# Designing a nanobody against an OmpH family protein

The target is an OmpH family outer membrane protein from Hymenobacteraceae.

Target sequence: MLLLSLFLVSNLSQAQTPITQVHKAADKLTREMVSVLQLNEADAVQLYKYNRERFTKLATLQQQAAQLTQRQEDLKRSQLEQEYHERIFRILNAQQYVQYKRFKESRREFTQPTQVMASLGR

Starting nanobody, numbered sequentially along the chain: QVQLVESGGGLVQAGGTLKLSCAASGSLSSFNSLAWYRQAPGKQRELVASILNQRLPLYADSVKGRFTISKDNAENTLYLRMNSLKPEDTAVYYCKALLIRGGRTYNYWGQGTQVTVSS

Here is the predicted structure of the unmutated complex.
């Protein structure tokens, strides 16, 4: 008597944004922010790290979103954005901080981060 | 202690090309930034180009499109290819390596090489 498993091969794979696309988007933002904020070399090195970390965390959150409630997703996003803001605040002087606030208001990477991350995955 | 030695400077006519080299006594891959600075007479030293974290090249607006920064890890050498040179590019050019360790910043400078662009 042959038993055929009804639990047959079903590869549930989650679509992931390639890490190279995530890093490329972060690096584009870094180049623009270094120019707009006139960062020195040491601060530019730090910004590079912060932007890649932020984009990677946003990509991870997007990948996990189907397993989260909207409240959980919003809380996680708020926490990572606060951590990023605190890191940026520590490297900017007062004049640079004013320019940073203006820059953020004009950029989809800050105003619509979920949409930006979704567009990298396509 | 890391030593950096620049070479390849000289006199060139406007519109010409030079390639600067910076030989390092240690591995280039250990640095958080590799850069070229320049200082013209009577002016402050300014950043010309850098490679952030081994991967991201940045350029001063005044050289964008004309200069290319690159490195060769096997030869422990940083390069600056300078095309379409202008008299305002005349300066002493310095190689620089930046190391960030334990929250401290360490800056290693070469002694410089003169670039003179005649009109």
């Amino acid at each position: 008597m042959l038993l055929l498993s009804l639990f047959l091969v079903s590869n549930l794979s989650q679509a992931q944004t390639p890490i190279t696309q995530v890093h490329k988007a972060a690096d584009k933002l870094t180049r623009e922010m270094v120019s707009v904020l006139q960062l020195n070399e040491a601060d530019a090195v730090q910004l590079y790290k912060y932007n890649r970390e932020r984009f990677t965390k946003l990509a991870t959150l997007q990948q996990q979103a189907a397993q989260l409630t909207q409240r959980q997703e919003d809380l996680k996003r708020s926490q990572l954005e606060q951590e990023y803001h605190e890191r940026i605040f520590r490297i900017l002087n007062a004049q640079q901080y004013v320019q940073y606030k203006r820059f953020k208001e004009s950029r989809r990477e800050f105003t619509q981060p979920t949409q930006v991350m979704a567009s990298l995955g396509r | 202690q890391v030593q950096l030695v620049e070479s390849g400077g000289g006199l060139v006519q406007a519109g010409g090309t030079l390639k600067l080299s910076c030989a390092a006594s240690g591995s280039l891959s250990s640095f958080n930034s590799l850069a070229w600075y320049r200082q013209a007479p009577g002016k402050q030293r300014e950043l010309v180009a850098s490679i952030l974290n081994q991967r991201l090249p940045l350029y001063a607006d005044s050289v964008k499109g004309r200069f290319t920064i690159s490195k060769d890890n096997a030869e422990n050498t940083l390069y600056l290819r300078m095309n379409s040179l202008k008299p305002e590019d005349t300066a002493v050019y310095y190689c620089k390596a930046l190391l960030i360790r334990g929250g401290r910043t360490y800056n290693y400078w070469g002694q410089g090489t003169q670039v003179t662009v005649s009109s």

Nothing here rests on binding measurements; every structure and outcome is a prediction.

## Across the three binding loops

What does Asn32Asp, in the binder's CDR1 loop, do to the starting design?

Prediction: It comes out ahead and becomes the working design. Both asparagine and aspartate rest against target Val45, so the contacts do not explain the gain. The two are nearly the same size, which suggests that the new negative charge matters.

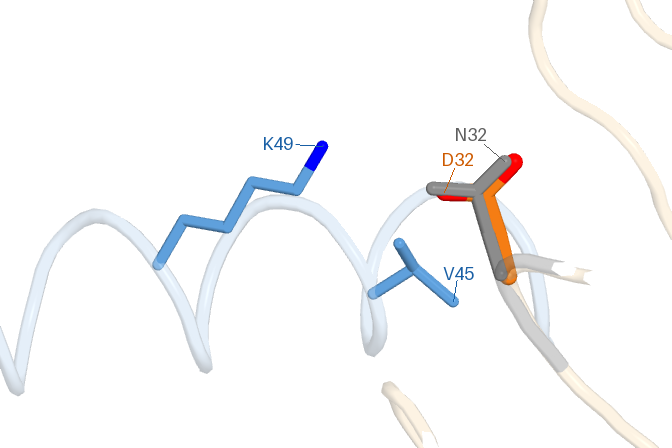
Asn32Asp beside target Val45 and Lys49, with the old side chain in gray, the new one in orange and target residues in blue. Only one of the repeated predictions is pictured each time, with dashes for its possible hydrogen bonds; the text counts only contacts that most of the models share.

How do Leu56Tyr in CDR2 and Lys96His and Thr105Phe in CDR3 fare together?

Prediction: The variant is far inferior by the score and cannot be placed reliably on the target. In the working design, Leu56 lies against target Asp27, Thr30, Arg31 and Tyr48, Lys96 forms a salt bridge with target Glu41, and Thr105 grazes target Ala42. Histidine, shorter and mostly uncharged, is unlikely to keep that bridge, although either of the other new rings could also be responsible.

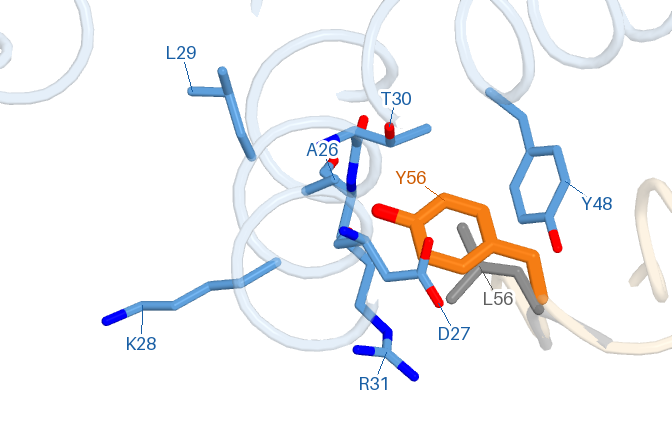
Leu56Tyr overlaid on the earlier pose, with target Asp27, Thr30, Arg31 and Tyr48.

What follows from the adjacent CDR2 replacements Leu56Tyr, Pro57Glu and Leu58Gln?

Prediction: They are predicted to diminish binding sharply, leaving no dependable pose. Besides altering Leu56 again, this round removes Pro57, which brushes target Arg31, and Leu58, which rests on target Arg31 and Val34. Losing proline's stiffness and putting a polar amide against valine are both plausible costs, but the effects cannot be separated.

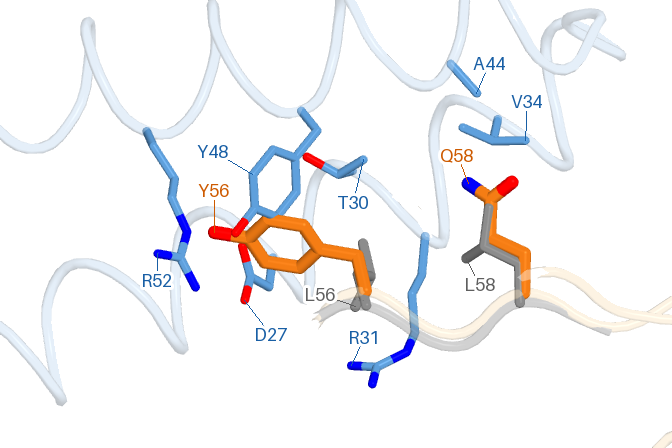
Leu56Tyr and Leu58Gln overlaid on the earlier pose, near target Asp27, Thr30, Arg31, Val34 and Tyr48.

What is the effect of Ser33Ala in CDR1?

Prediction: It gives a poorer predicted binder, so serine stays. Ser33 sits against target Glu41 and hydrogen-bonds to it, whereas alanine only skims target Glu41 and Val45. The missing hydroxyl is the likely cause, since a carboxylate at an interface benefits from hydrogen-bond donors.

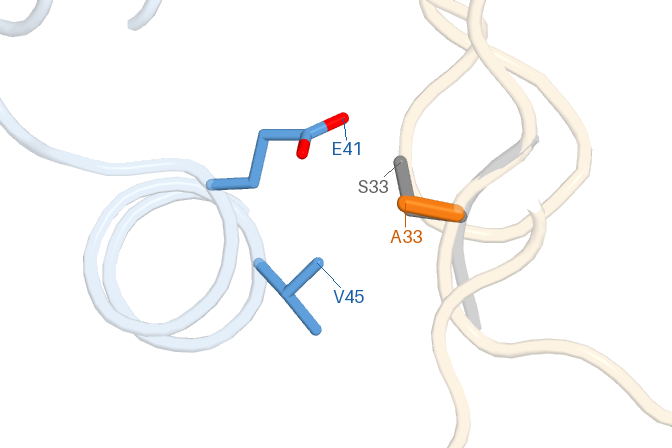
Ser33Ala with target Glu41 and Val45.

## Loop residues in and around the contact surface

How does the design respond to Gln54Gly in CDR2?

Prediction: The variant is superior by the score, and Gly54 joins the working design. Neither residue makes a lasting contact with the target, but other contacts change. Binder Asp32 trades its packing on target Val45 for a salt bridge with target Lys49. Binder Leu52 gains contact with target Val45 and Tyr48, while binder Leu56 leaves target Arg31. Glycine's backbone freedom may let the loops settle more favorably.

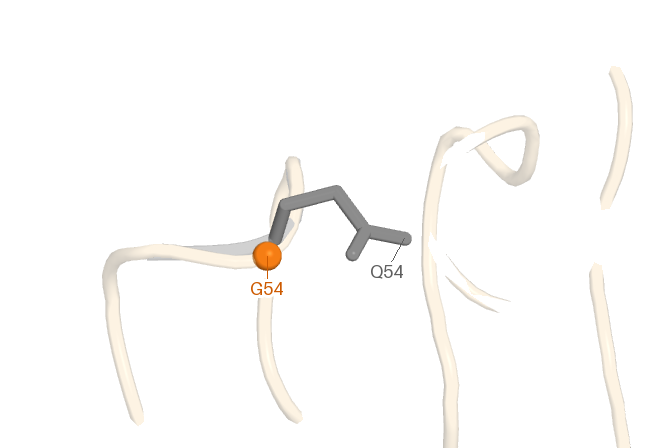
Gln54Gly, with no target residue near enough to draw.

What does Leu28Ile in CDR1 do?

Prediction: The result is about level, and the working design keeps leucine. Neither isomer steadily touches the target, which may be why the exchange matters little. Elsewhere, target Val45 gains contact with binder Asp32 and loses it with binder Leu52.

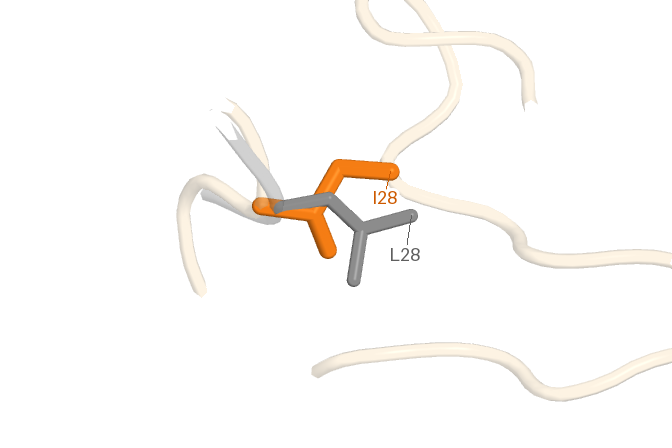
Leu28Ile, with no target residue within drawing range.

What happens with one replacement in each loop: Asp32Gln, Leu52Ser and Leu98Phe?

Prediction: The combination comes out far behind, with no trustworthy placement on the target. Neutral glutamine cannot reproduce the salt bridge from Asp32 to target Lys49. Serine offers little of the nonpolar surface that Leu52 lays on target Ala44, Val45 and Tyr48. Phenylalanine needs more room than Leu98 takes beside target Glu41 and Ala42. Any of these could contribute.

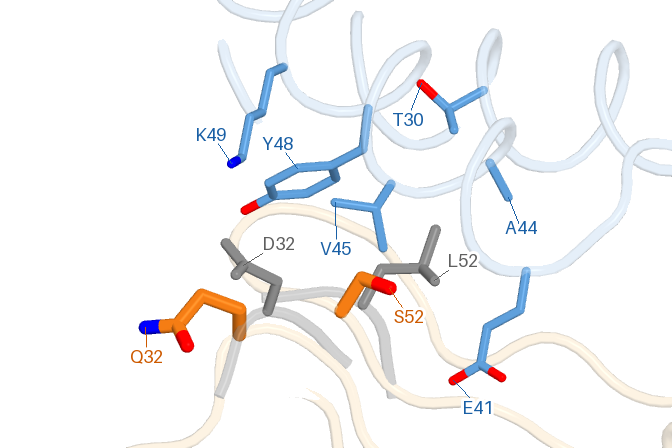
Leu52Ser and Asp32Gln overlaid on the earlier pose, near target Ala44, Val45, Tyr48 and Lys49.

## Around the target helix from Glu41 to Arg52

How does Asn53Gly in CDR2 fare alongside Ile100Phe and Gly103Asp in CDR3?

Prediction: The set is predicted to boost binding, and all three enter the working design. Ile100 rests on target Val45 alone, while the broader phenylalanine ring covers target Ala42, Val45 and Gln46. Asn53 leans on target Tyr48, whereas glycine only brushes that residue and target Val45. Position 103 has no steady contact either way. The ring's wider coverage is a plausible source of the gain, but no variant tests it alone.

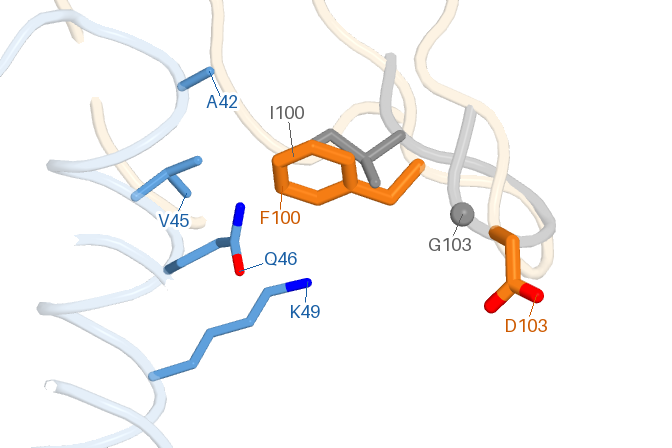
Ile100Phe and Gly103Asp with target Ala42, Val45, Gln46 and Lys49.

What comes of Leu52Phe in CDR2?

Prediction: It makes a much poorer predicted binder, whose pose is uncertain. Leu52 fits against target Ala44, Val45 and Tyr48. Phenylalanine is also hydrophobic, so the trouble is probably shape: a large, flat ring may not fit where branched leucine does.

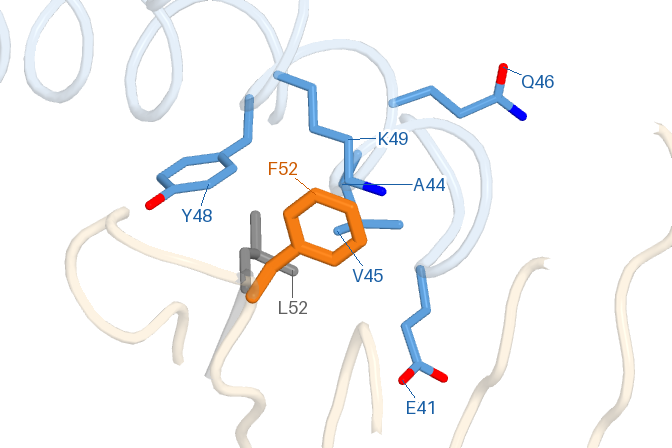
Leu52Phe overlaid on the earlier pose, near target Ala44, Val45 and Tyr48.

And Gly53Leu, one residue further along?

Prediction: It is inferior by the score, so glycine remains. Leucine presses on target Val45, Tyr48 and Lys49, where glycine hardly reaches the surface, but the backbone hydrogen bond from binder Pro57 to target Arg31 disappears. The added bulk may nudge CDR2 out of position, costing more than the new packing returns.

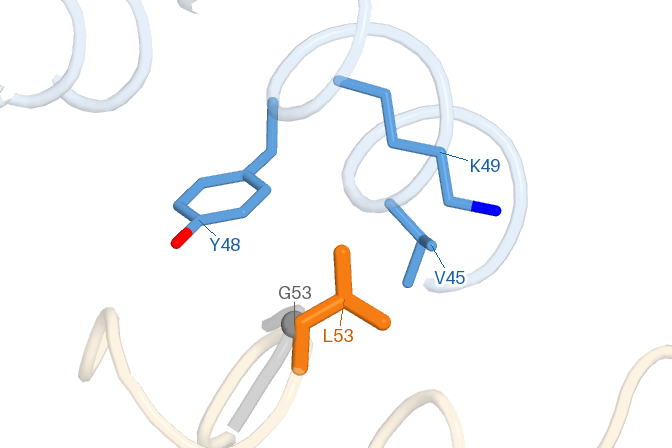
Gly53Leu with target Val45, Tyr48 and Lys49.

Where does Leu34Val in CDR1 leave the design?

Prediction: It is essentially tied with the working design and is not carried forward. Both side chains make only glancing contact with target Glu41, so the interface appears to have little to gain or lose from this exchange.

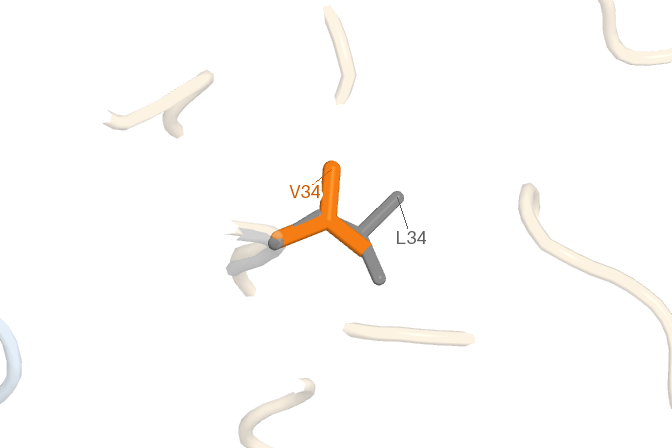
Leu34Val, with no target residue close enough to be shown.

What does Asp32Phe do in the same loop?

Prediction: It is predicted to diminish binding greatly, and no reliable complex emerges. The aspartate that pairs with target Lys49 gives way to a bulky, uncharged ring. Together with aspartate's earlier advantage over asparagine, this suggests that the position suits a small acidic side chain.

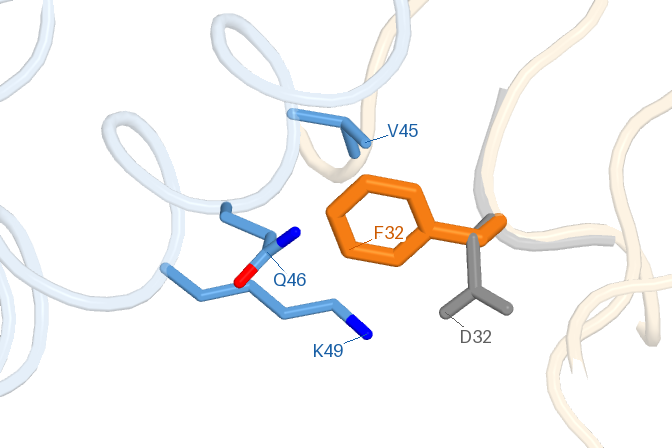
Asp32Phe overlaid on the earlier pose, with target Val45, Gln46 and Lys49.

## CDR2 and its neighboring loops

How do the CDR2 replacements Gly53Ala, Arg55Val and Leu58Phe perform together?

Prediction: They come out far behind the working design. Alanine meets target Tyr48 more fully than glycine does, but valine only skims target Tyr48 and Arg52, where the long Arg55 lies against the tyrosine. Phe58 keeps leucine's contact with target Val34 and loses the one with target Arg31. The backbone hydrogen bond from binder Pro57 to that arginine also goes, as it does with Gly53Leu. A shifted loop would fit these changes, though no single replacement can be blamed.

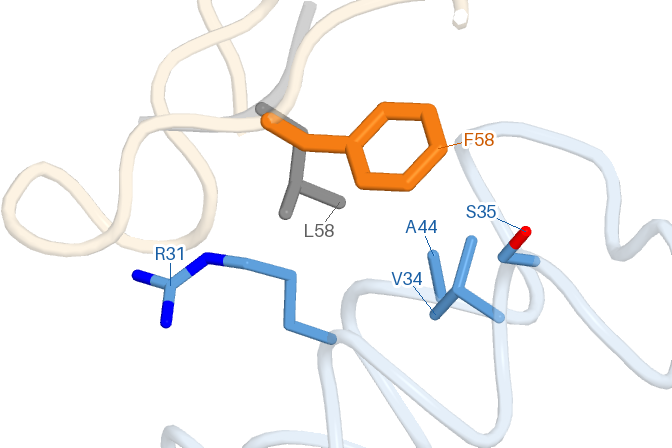
Leu58Phe with target Arg31, Val34, Ser35 and Ala44.

What is the outcome of Leu56Arg in CDR2?

Prediction: The variant is greatly inferior by the score and finds no convincing pose. Leu56 nestles among target Asp27, Thr30 and Tyr48. Arginine could in principle pair with that aspartate, but it is long, costly to bury and would lie near the like charge of target Arg31. The site seems to prefer compact nonpolar packing.

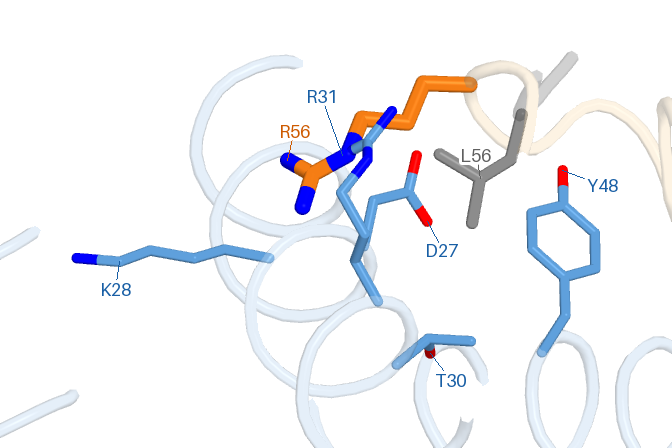
Leu56Arg overlaid on the earlier pose, near target Asp27, Thr30, Arg31 and Tyr48.

What happens when Ser33Asn, Gly53Arg and Phe100Leu change all three loops?

Prediction: The result is a far poorer predicted binder that sits differently on the target. Position 33 loses its hydrogen bond to target Glu41 and merely grazes target Phe89. Position 100 leaves target Ala42, Val45 and Gln46 for a faint touch on target Arg87, and binder Arg53 finds no steady partner. Binder Asp32 also loses its bridge to target Lys49, and binder Leu52 its contact with target Val45. These losses reflect the whole shift, whose cause cannot be assigned to one replacement.

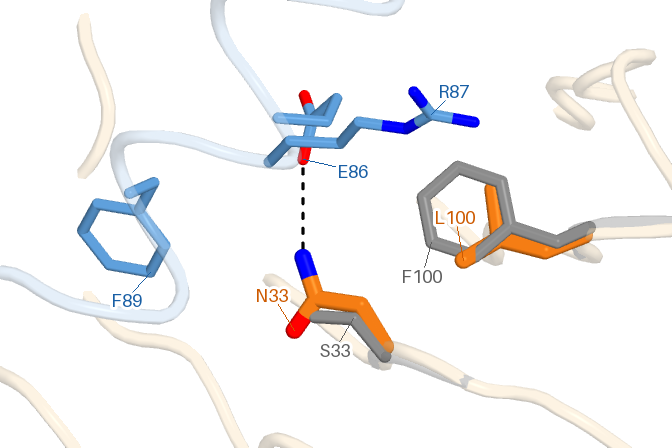
Phe100Leu and Ser33Asn, with the earlier binder overlaid on the variant's pose, near target Glu86, Arg87 and Phe89.

How does the combination of Ser33Ala, Leu52Tyr and Phe100Tyr compare?

Prediction: It falls far behind, and its placement is unreliable. Alanine removes the hydroxyl that bonds to target Glu41, a change already unfavorable alone. Tyr52 brings a ring to leucine's place against target Ala44, Val45 and Tyr48, echoing Leu52Phe. With those likely costs present, the round says little about adding a hydroxyl to binder Phe100.

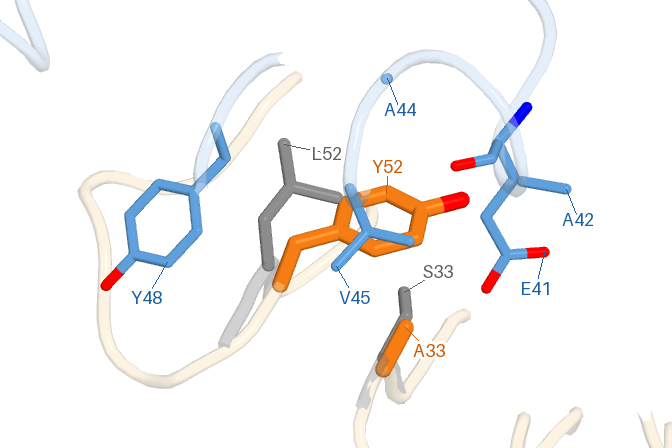
Leu52Tyr and Ser33Ala overlaid on the earlier pose, near target Glu41, Ala44, Val45 and Tyr48.

What results from Ser33Gly in CDR1 with Leu56Ala and Leu58Tyr in CDR2?

Prediction: They are predicted to diminish binding steeply, with no well-defined pose, and the working design is kept. Glycine has no side chain to bond with target Glu41. Alanine is probably too short to span target Asp27, Thr30 and Tyr48 as leucine does, and tyrosine may crowd target Arg31 and Val34. The share of each is unknown.

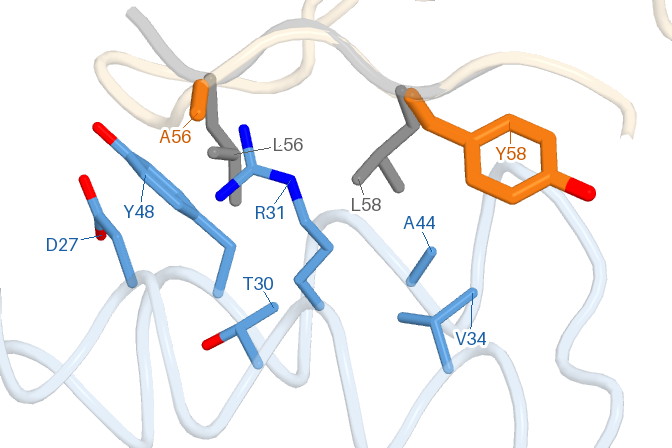
Leu58Tyr and Leu56Ala overlaid on the earlier pose, near target Asp27, Thr30, Arg31, Val34 and Tyr48.

## The whole interface

The best design carries Asn32Asp, Asn53Gly, Gln54Gly, Ile100Phe and Gly103Asp. It comes out far ahead of the start in the prediction, and its interface is modelled with confidence.

Final sequence: QVQLVESGGGLVQAGGTLKLSCAASGSLSSFDSLAWYRQAPGKQRELVASILGGRLPLYADSVKGRFTISKDNAENTLYLRMNSLKPEDTAVYYCKALLFRGDRTYNYWGQGTQVTVSS

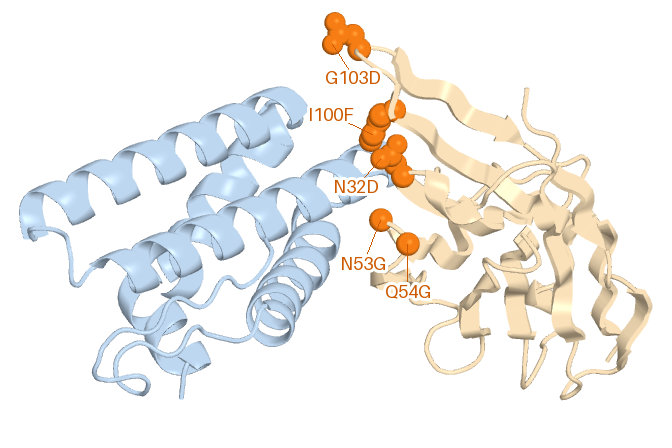
The final complex, with the target in pale blue, the binder in pale orange and the side chains that differ from the start as orange spheres.

The predictions favor a binder that meets two charges on this helical surface. Target Glu41 takes hydrogen bonds from binder Ser33 and framework Tyr37, plus a salt bridge from binder Lys96. Of these, only Ser33 is tested alone. Target Lys49 pairs with a small acid, aspartate, at binder position 32.

They also favor closely fitted nonpolar side chains: Leu52 on target Ala44, Val45 and Tyr48, Leu56 on target Asp27, Thr30 and Tyr48, and Leu58 on target Arg31 and Val34. Binder Arg55 adds packing on target Tyr48, and binder Leu98 on target Ala42. A phenylalanine at binder position 100 spans target Ala42, Val45 and Gln46, although its support comes from a combined round. Glycines at binder positions 53 and 54 appear to suit CDR2, whose backbone bonds from Pro57 to target Arg31.

In the binder, the predictions argue against removing the hydroxyl at 33, placing an aromatic ring at 32 or 52, adding bulk at 53 and putting arginine at 56. Rings at 56 or 58 appear only in combinations that fare far worse, so they call for caution too.